The target is an antirestriction protein from Alphaproteobacteria, or possibly one domain of it: MEFLPKLFGTSLTIIGENSVYTFMEQLCSDYNGGFWQFFETDDGALYMAPDGPARMKLAWDGNGFEGEMSNDAAGIIATLFALSHMSMAFRGADQLAEHYHRLLDFAAEHEDSRMIFAAID

The starting binder is a nanobody of 116 residues, numbered sequentially along the chain: QVQLQESGGGLVQAGGSLRLSCVASGRIDSLYYMVWFRQAPGKERKFVAAIGSNGTSAAESVKGRFTISRDNAKNTVHLQMNSLKPEDTAVYYCHSVDMLSNKEYWGKGTQVTVSS

This is the structural model for those sequences.
């Protein structure tokens, strides 16, 4: 199964991918598109992350977060935001919540763990 | 504060068509998805179709028969329901989640009844 259907389910693939990009647009005022990479970790966590720039500045008005982190961590944050929001928008698609929690477990051991958890708090 | 209002429900013969509308009002700038759910008597609410900024989705049970579309000028989402079957009988709800606050909004629902 290709990555995006694995992450979001076949029926929500297009909406899911666009949700991640939309959240990145809201999180990062300097964001203007570019290429993204897809990641599956050894423990089966799935996320998307932009190819660059290597350091990204994110802010979220909803919880007052501001911070600078790697593009990998920024991607994890955007993926977590999308999964959380979609799990409420598409109640009954339980795989979204399962993928959210699996990604949280991965994020807990990430180099930028503090920044990731501050962003989603 | 967001209000969602459905309309267009009614009684229709099997094989017929209905067009539902959901009008959003209030602070709607952060409502990026509009989702239709339906709830038959004694059953849980189930996903029907959704429209986002770029793209749509539909449940397998309605694919090819139901089409979701959006009129941004009127802040309205439509669900065109063709080839209706008695199993489509339900209260249809529109639903959205505020992207910034994660607050959920539900309309009051509109009844669709499909007679055989």
């Amino acid at each position: 199964m290709e990555f995006l259907p694995k992450l979001f389910g076949t029926s929500l693939t297009i909406i899911g991918e666009n949700s991640v990009y939309t959240f990145m647009e809201q999180l990062c005022s300097d964001y203007n598109g570019g290429f993204w990479q897809f990641f599956e970790t050894d423990d089966g966590a799935l996320y998307m992350a932009p190819d660059g720039p290597a350091r990204m500045k994110l802010a979220w008005d909803g919880n007052g977060f501001e911070g600078e982190m790697s593009n990998d961590a920024a991607g994890i944050i955007a993926t977590l935001f999308a999964l959380s929001h979609m799990s409420m928008a598409f109640r009954g698609a339980d795989q979204l919540a399962e993928h959210y929690h699996r990604l949280l477990d991965f994020a807990a051991e990430h180099e930028d763990s503090r920044m990731i958890f501050a962003a989603i708090d | 504060q967001v209000q969602l209002q459905e309309s267009g429900g009614g009684l229709v013969q099997a094989g017929g068509s209905l067009r539902l509308s959901c009008v959003a009002s209030g602070r709607i700038d952060s409502l990026y998805y509009m989702v239709w759910f339906r709830q038959a008597p004694g059953k849980e609410r189930k996903f029907v179709a959704a429209i986002g900024s770029n793209g749509t989705s539909a449940a397998e049970s309605v694919k090819g028969r139901f089409t979701i579309s959006r009129d941004n000028a009127k802040n309205t989402v439509h669900l065109q329901m063709n080839s209706l079957k008695p199993e489509d009988t339900a209260v249809y709800y529109c639903h959205s989640v505020d992207m910034l606050s994660n607050k959920e909004y539900w309309g009051k629902g509109t009844q669709v009844t499909v007679s055989s």

The site is largely helical. On the target it takes in I15, N18, S19, T22, F23 and Q26, a second stretch from H85 to A89, the loop residues S11, F90 and R91, and W60 on a strand. The binder meets it with all three CDRs and with framework residues F37 and F47. Every structure and binding outcome described here is computed, not measured. Each variant is compared with its parent, the best design up to that point.

The predicted affinity conferred by G52M+S57A exceeds that of the starting design. In CDR2, G52 only grazes target I15, whereas methionine lies against both I15 and N18. A57 gives up serine's hydrogen bond to the target's S11 backbone and also meets I15. Added nonpolar contact plausibly explains the gain, though neither swap can be credited alone. This variant becomes the parent.

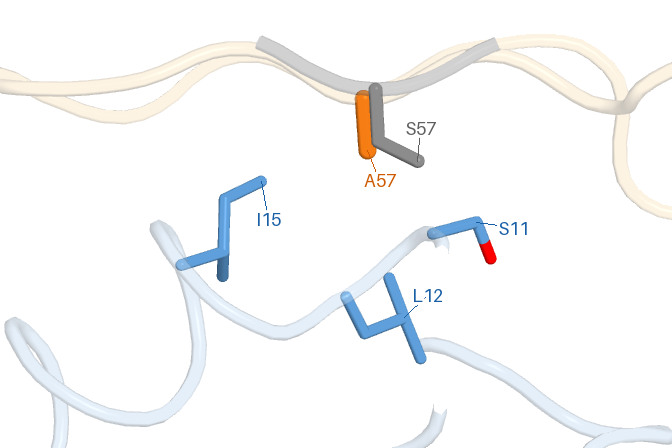
S57A beside target S11, L12 and I15, with the old side chain gray, the new one orange and target residues blue. The close-ups each come from a single predicted structure, whose polar contacts are dashed; the text counts only contacts that most of the models share.

For the Y33R+N54A+L100F variant, the predicted strength of binding shrinks greatly, and no reliable pose emerges. In the parent, Y33 of CDR1 lies among target I15, H85, A89 and F90 and hydrogen-bonds to S19, while N54 meets target N18 and L100 meets W60. A charge in the tyrosine's mostly nonpolar surroundings is a likely culprit, but the swaps are not separated.

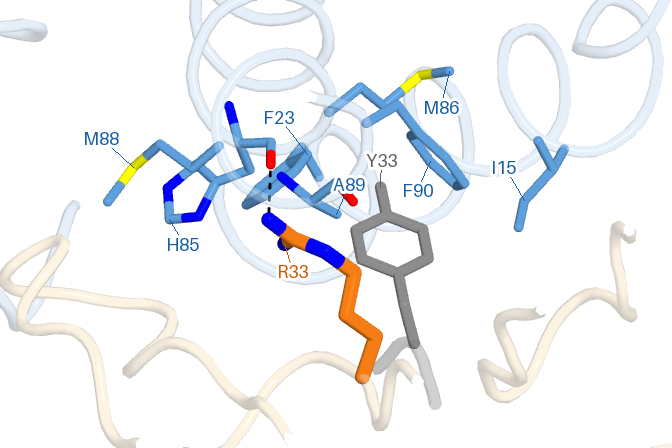
Y33R with target I15, F23, H85, M86, A89 and F90.

A57V is predicted to make this binder stick much less tightly. Valine keeps alanine's contact with target I15 and adds S11, but binder Y33 loses packing against target S19, and binder V35 against F90. The branched side chain may nudge its neighbours out of place.

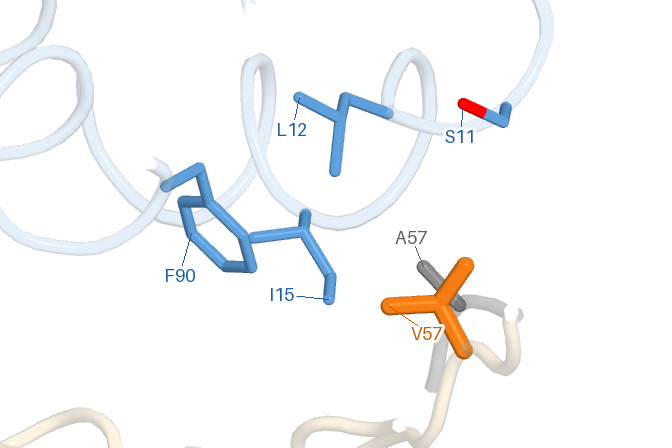
A57V with target S11, L12, I15 and F90.

Should the binder carry Y33W, its affinity is expected to fall steeply. Tryptophan still hydrogen-bonds to target S19 and reaches F23 and M86, although it leaves I15. These contacts hardly account for so large a loss; the bigger ring may fit the space poorly.

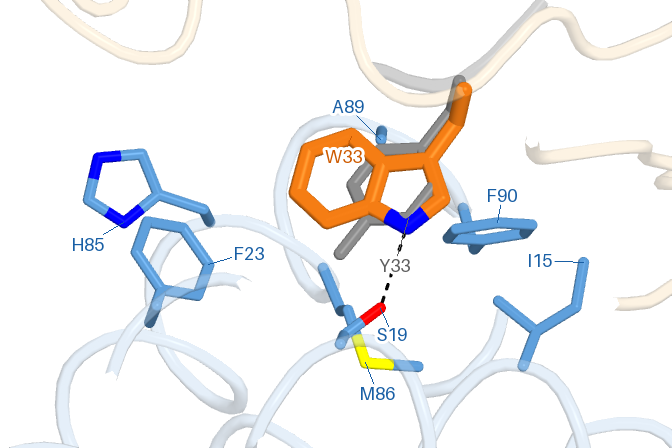
Y33W with target I15, S19, F23, H85, M86 and F90.

V35R+D98T gives a far worse binder in the prediction, with no dependable pose. V35 of CDR1 rests on target F90, while D98 of CDR3 only brushes H85. A long, charged arginine seems ill suited to the first of these places, though D98T may contribute.

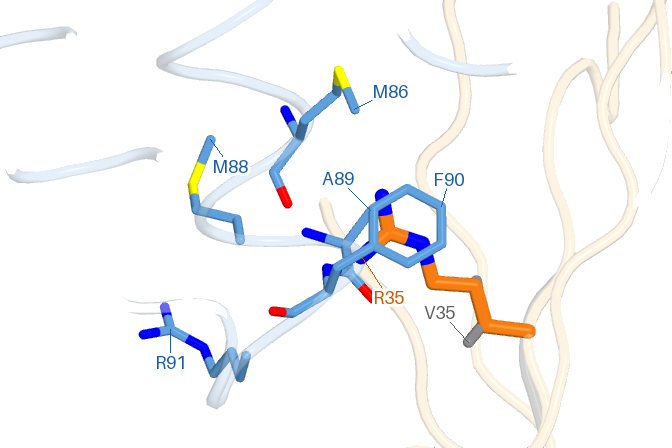
V35R laid onto the parent's pose, near target M88, A89, F90 and R91.

The Y33F swap seems to hurt predicted binding. Phenylalanine keeps the ring against target I15, H85, A89 and F90, but without the hydroxyl it loses both the hydrogen bond and the packing with S19. The loss is milder than with tryptophan, suggesting that ring size matters along with the hydroxyl.

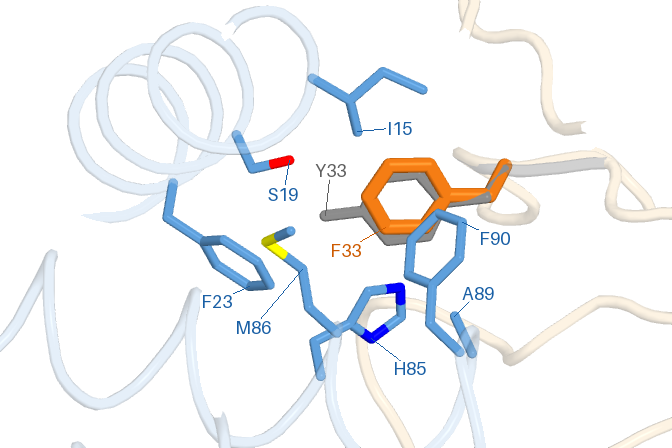
Y33F with target I15, S19, H85, A89 and F90.

The computed affinity conferred by M52L+N54D+G55L roughly equals that of the parent, which is retained. Within CDR2, L52 covers target I15 and N18 as methionine does. D54 loses asparagine's packing and backbone hydrogen bond with target N18, while L55 settles against I14 and N18, which glycine scarcely reaches. Gains and losses may be cancelling.

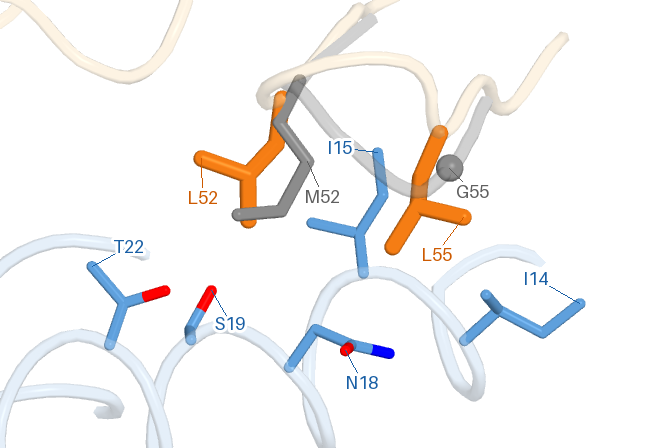
M52L and G55L with target I14, I15, N18 and S19.

For the Y32S+Y33K+V97S variant, modelled binding weakens drastically, and the binder finds no convincing placement. The parent's Y32 lies on target T22, its Y33 between I15 and F90, and its V97 on M88 and A89. All three become polar or charged, probably stripping much of the nonpolar surface from the interface.

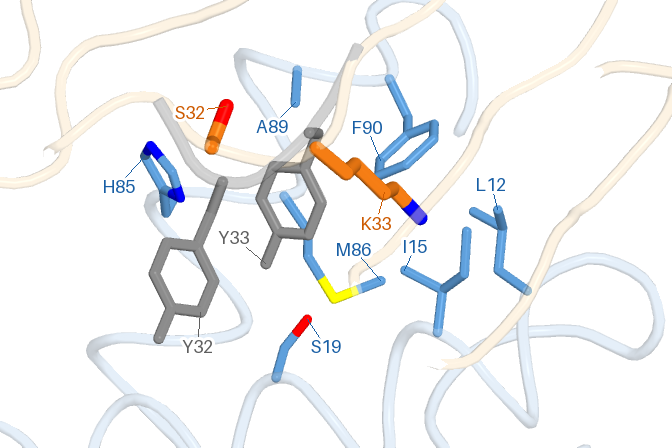
Y33K and Y32S laid onto the parent's pose, near target I15, S19, H85 and F90.

Put simply, V97G makes this binder stick far less tightly in the model. The CDR3 valine covers target M88 and A89, and glycine makes no lasting contact. Binder Y33 also loses target I15 and S19, so the valine may help seat the tyrosine as well as burying surface itself.

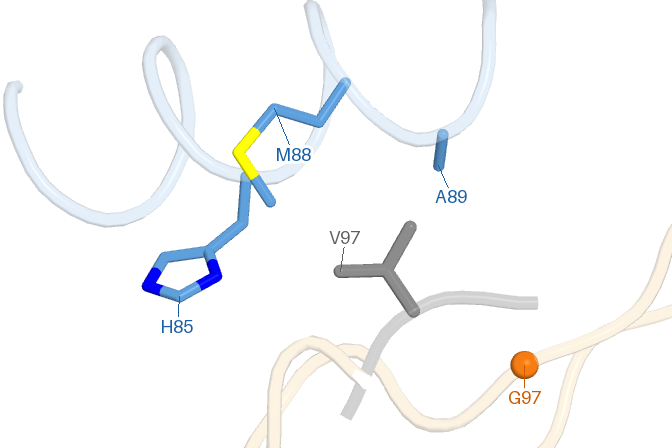
V97G with target H85, M88 and A89.

With V35W, affinity is expected to drop sharply, and no trustworthy pose remains. Valine already touches target F90, as do binder F37, F47 and A50. Since tryptophan is also hydrophobic, the likely problem is bulk in a crowded place, which could apply to arginine too.

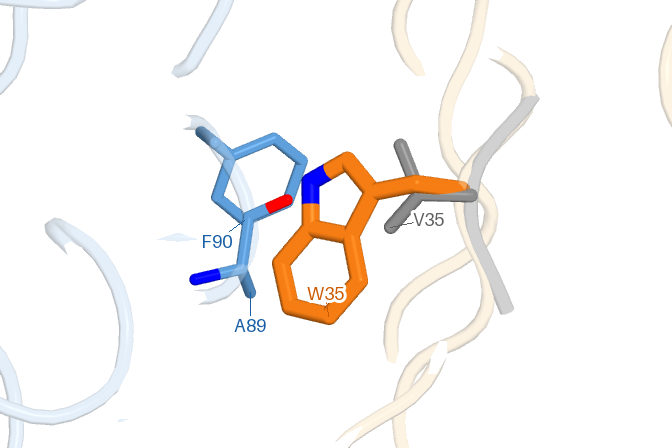
V35W laid onto the parent's pose, beside target A89 and F90.

G55L on its own yields a better predicted binder and is carried forward. Leucine lies against target I14 and N18, probably burying helix surface that glycine leaves open, and the gain comes although binder N54 loses its backbone hydrogen bond to N18. By inference, M52L, N54D or the pair offset this benefit in the earlier combination.

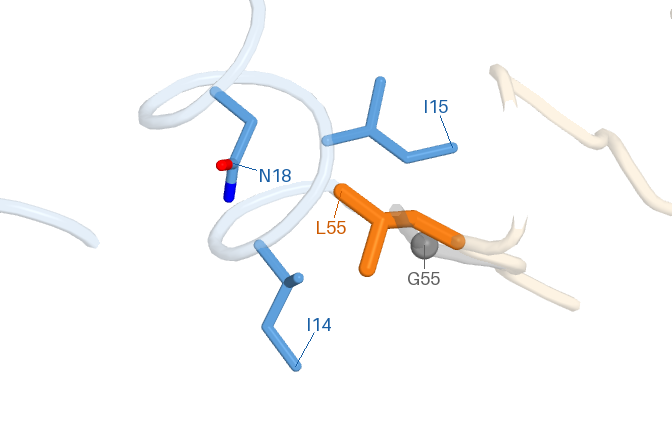
G55L with target I14, I15 and N18.

The S30R+Y32L+N102D change seems to help in the prediction, and this variant becomes the parent. Position 30 has no lasting target contact before or after. L32 keeps target T22 but leaves F23, and D102, like asparagine, hydrogen-bonds to target H85 and lies against M88. Binder L100 now also reaches target D61 and G62. These modest shifts do not clearly explain the gain or assign it to one swap.

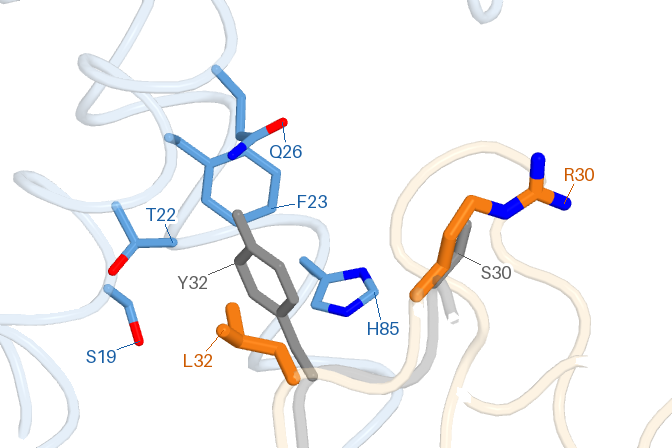
Y32L and S30R with target S19, T22, F23 and Q26.

The predicted affinity conferred by L32V+Y33R+A57T trails far behind the parent's, and the pose is unresolved. L32 on target T22 is shortened, Y33 again becomes charged, and A57, lightly touching target S11, L12 and I15, gains a branch. Earlier results make the last two swaps suspect, without separating them.

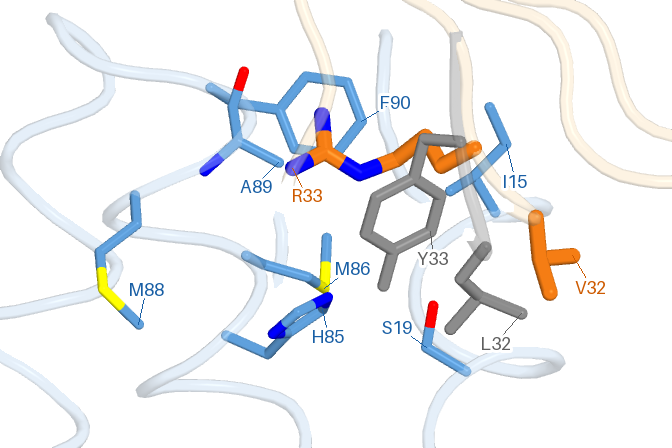
Y33R and L32V laid onto the parent's pose, near target I15, S19, H85 and F90.

For the Y33D+L55I+D98Y variant, computed binding falls a long way. D33 hydrogen-bonds to target H85 but abandons I15, S19, M86, A89 and F90. I55 keeps target I14 and N18 and adds I15, while Y98, like aspartate, only skims H85. Loss of the ring at position 33 is the most plausible cause.

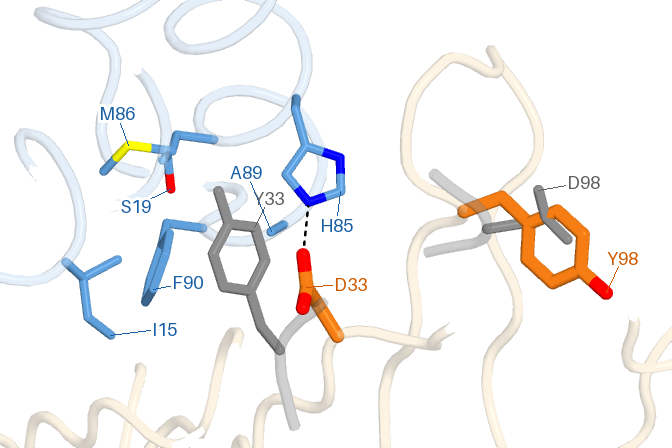
Y33D and D98Y with target I15, S19, H85, A89 and F90.

L100I leaves this binder predicted to stick about as tightly as before, and the parent stands. Isoleucine in this CDR3 position keeps target W60 but loses D61 and G62, which suggests that those two loop contacts add little.

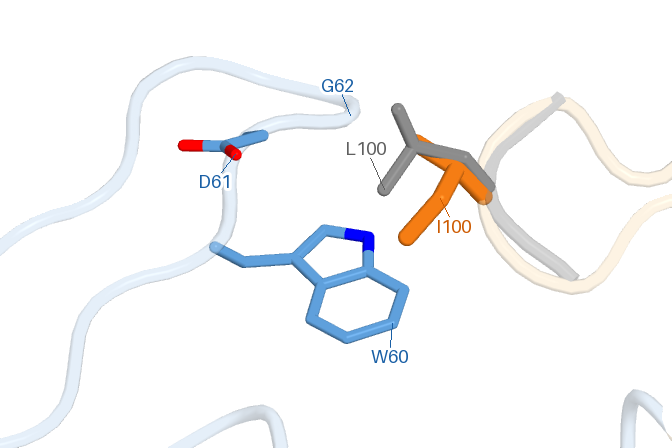
L100I with target W60, D61 and G62.

Should the binder carry H95S, its affinity is expected to hold about steady, so the swap is not adopted. H95 of CDR3 hydrogen-bonds to the target's M88 backbone and rests on A89. Serine does neither, and binder E104 also comes away from M88. The contacts do not explain why this costs so little.

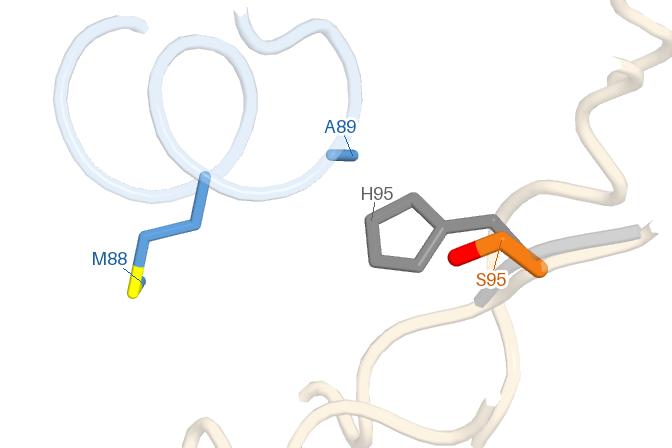
H95S with target M88 and A89.

V35T+A58V produces a worse binder in the model. Threonine trades valine's packing on target F90 for a hydrogen bond to the A89 backbone, and binder H95 loses its bond to target M88. Position 58 only grazes target S11 either way. A polar group seems a poor exchange beside F90, although A58V may share responsibility.

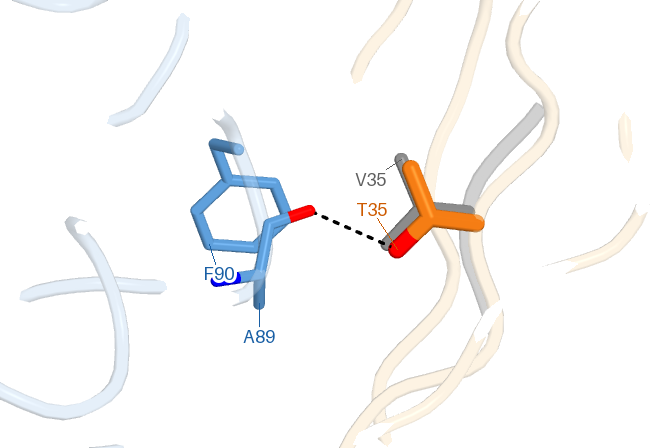
V35T with target A89 and F90.

The best design carries S30R+Y32L+G52M+G55L+S57A+N102D. It has a confidently modelled interface and is predicted to bind far better than the starting design: QVQLQESGGGLVQAGGSLRLSCVASGRIDRLLYMVWFRQAPGKERKFVAAIMSNLTAAAESVKGRFTISRDNAKNTVHLQMNSLKPEDTAVYYCHSVDMLSDKEYWGKGTQVTVSS

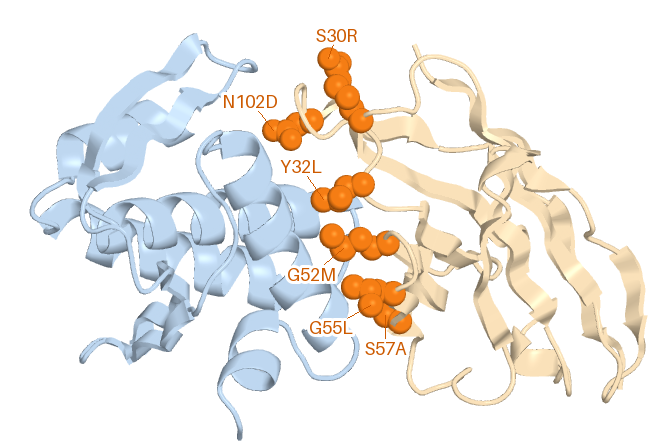
The final complex, with the target pale blue, the binder pale orange and side chains that differ from the start as orange spheres.

Against this target, the predictions favor a closely fitted, mostly nonpolar core. Binder position 33 wants tyrosine, with its ring among target I15, H85, M86, A89 and F90 and its hydroxyl at S19. Valine suits binder position 35, against target F90, and position 97, against M88 and A89. Binder F37, F47 and A50 also surround F90, M99 spans target T22 to W60, and E104 forms a salt bridge with target R91, though none of these four framework and CDR3 residues, nor A50, is varied here.

In CDR2, the predictions favor leucine at 55 over target I14 and N18, and methionine at 52 together with a small alanine at 57. Binder R30, L32 and D102 are supported only as a set, while 95 tolerates serine and 100 isoleucine. The changes to avoid are any of the tested replacements for Y33, bulk at 35 and probably polarity there too, branching at 57, and removal of the side chain at 97.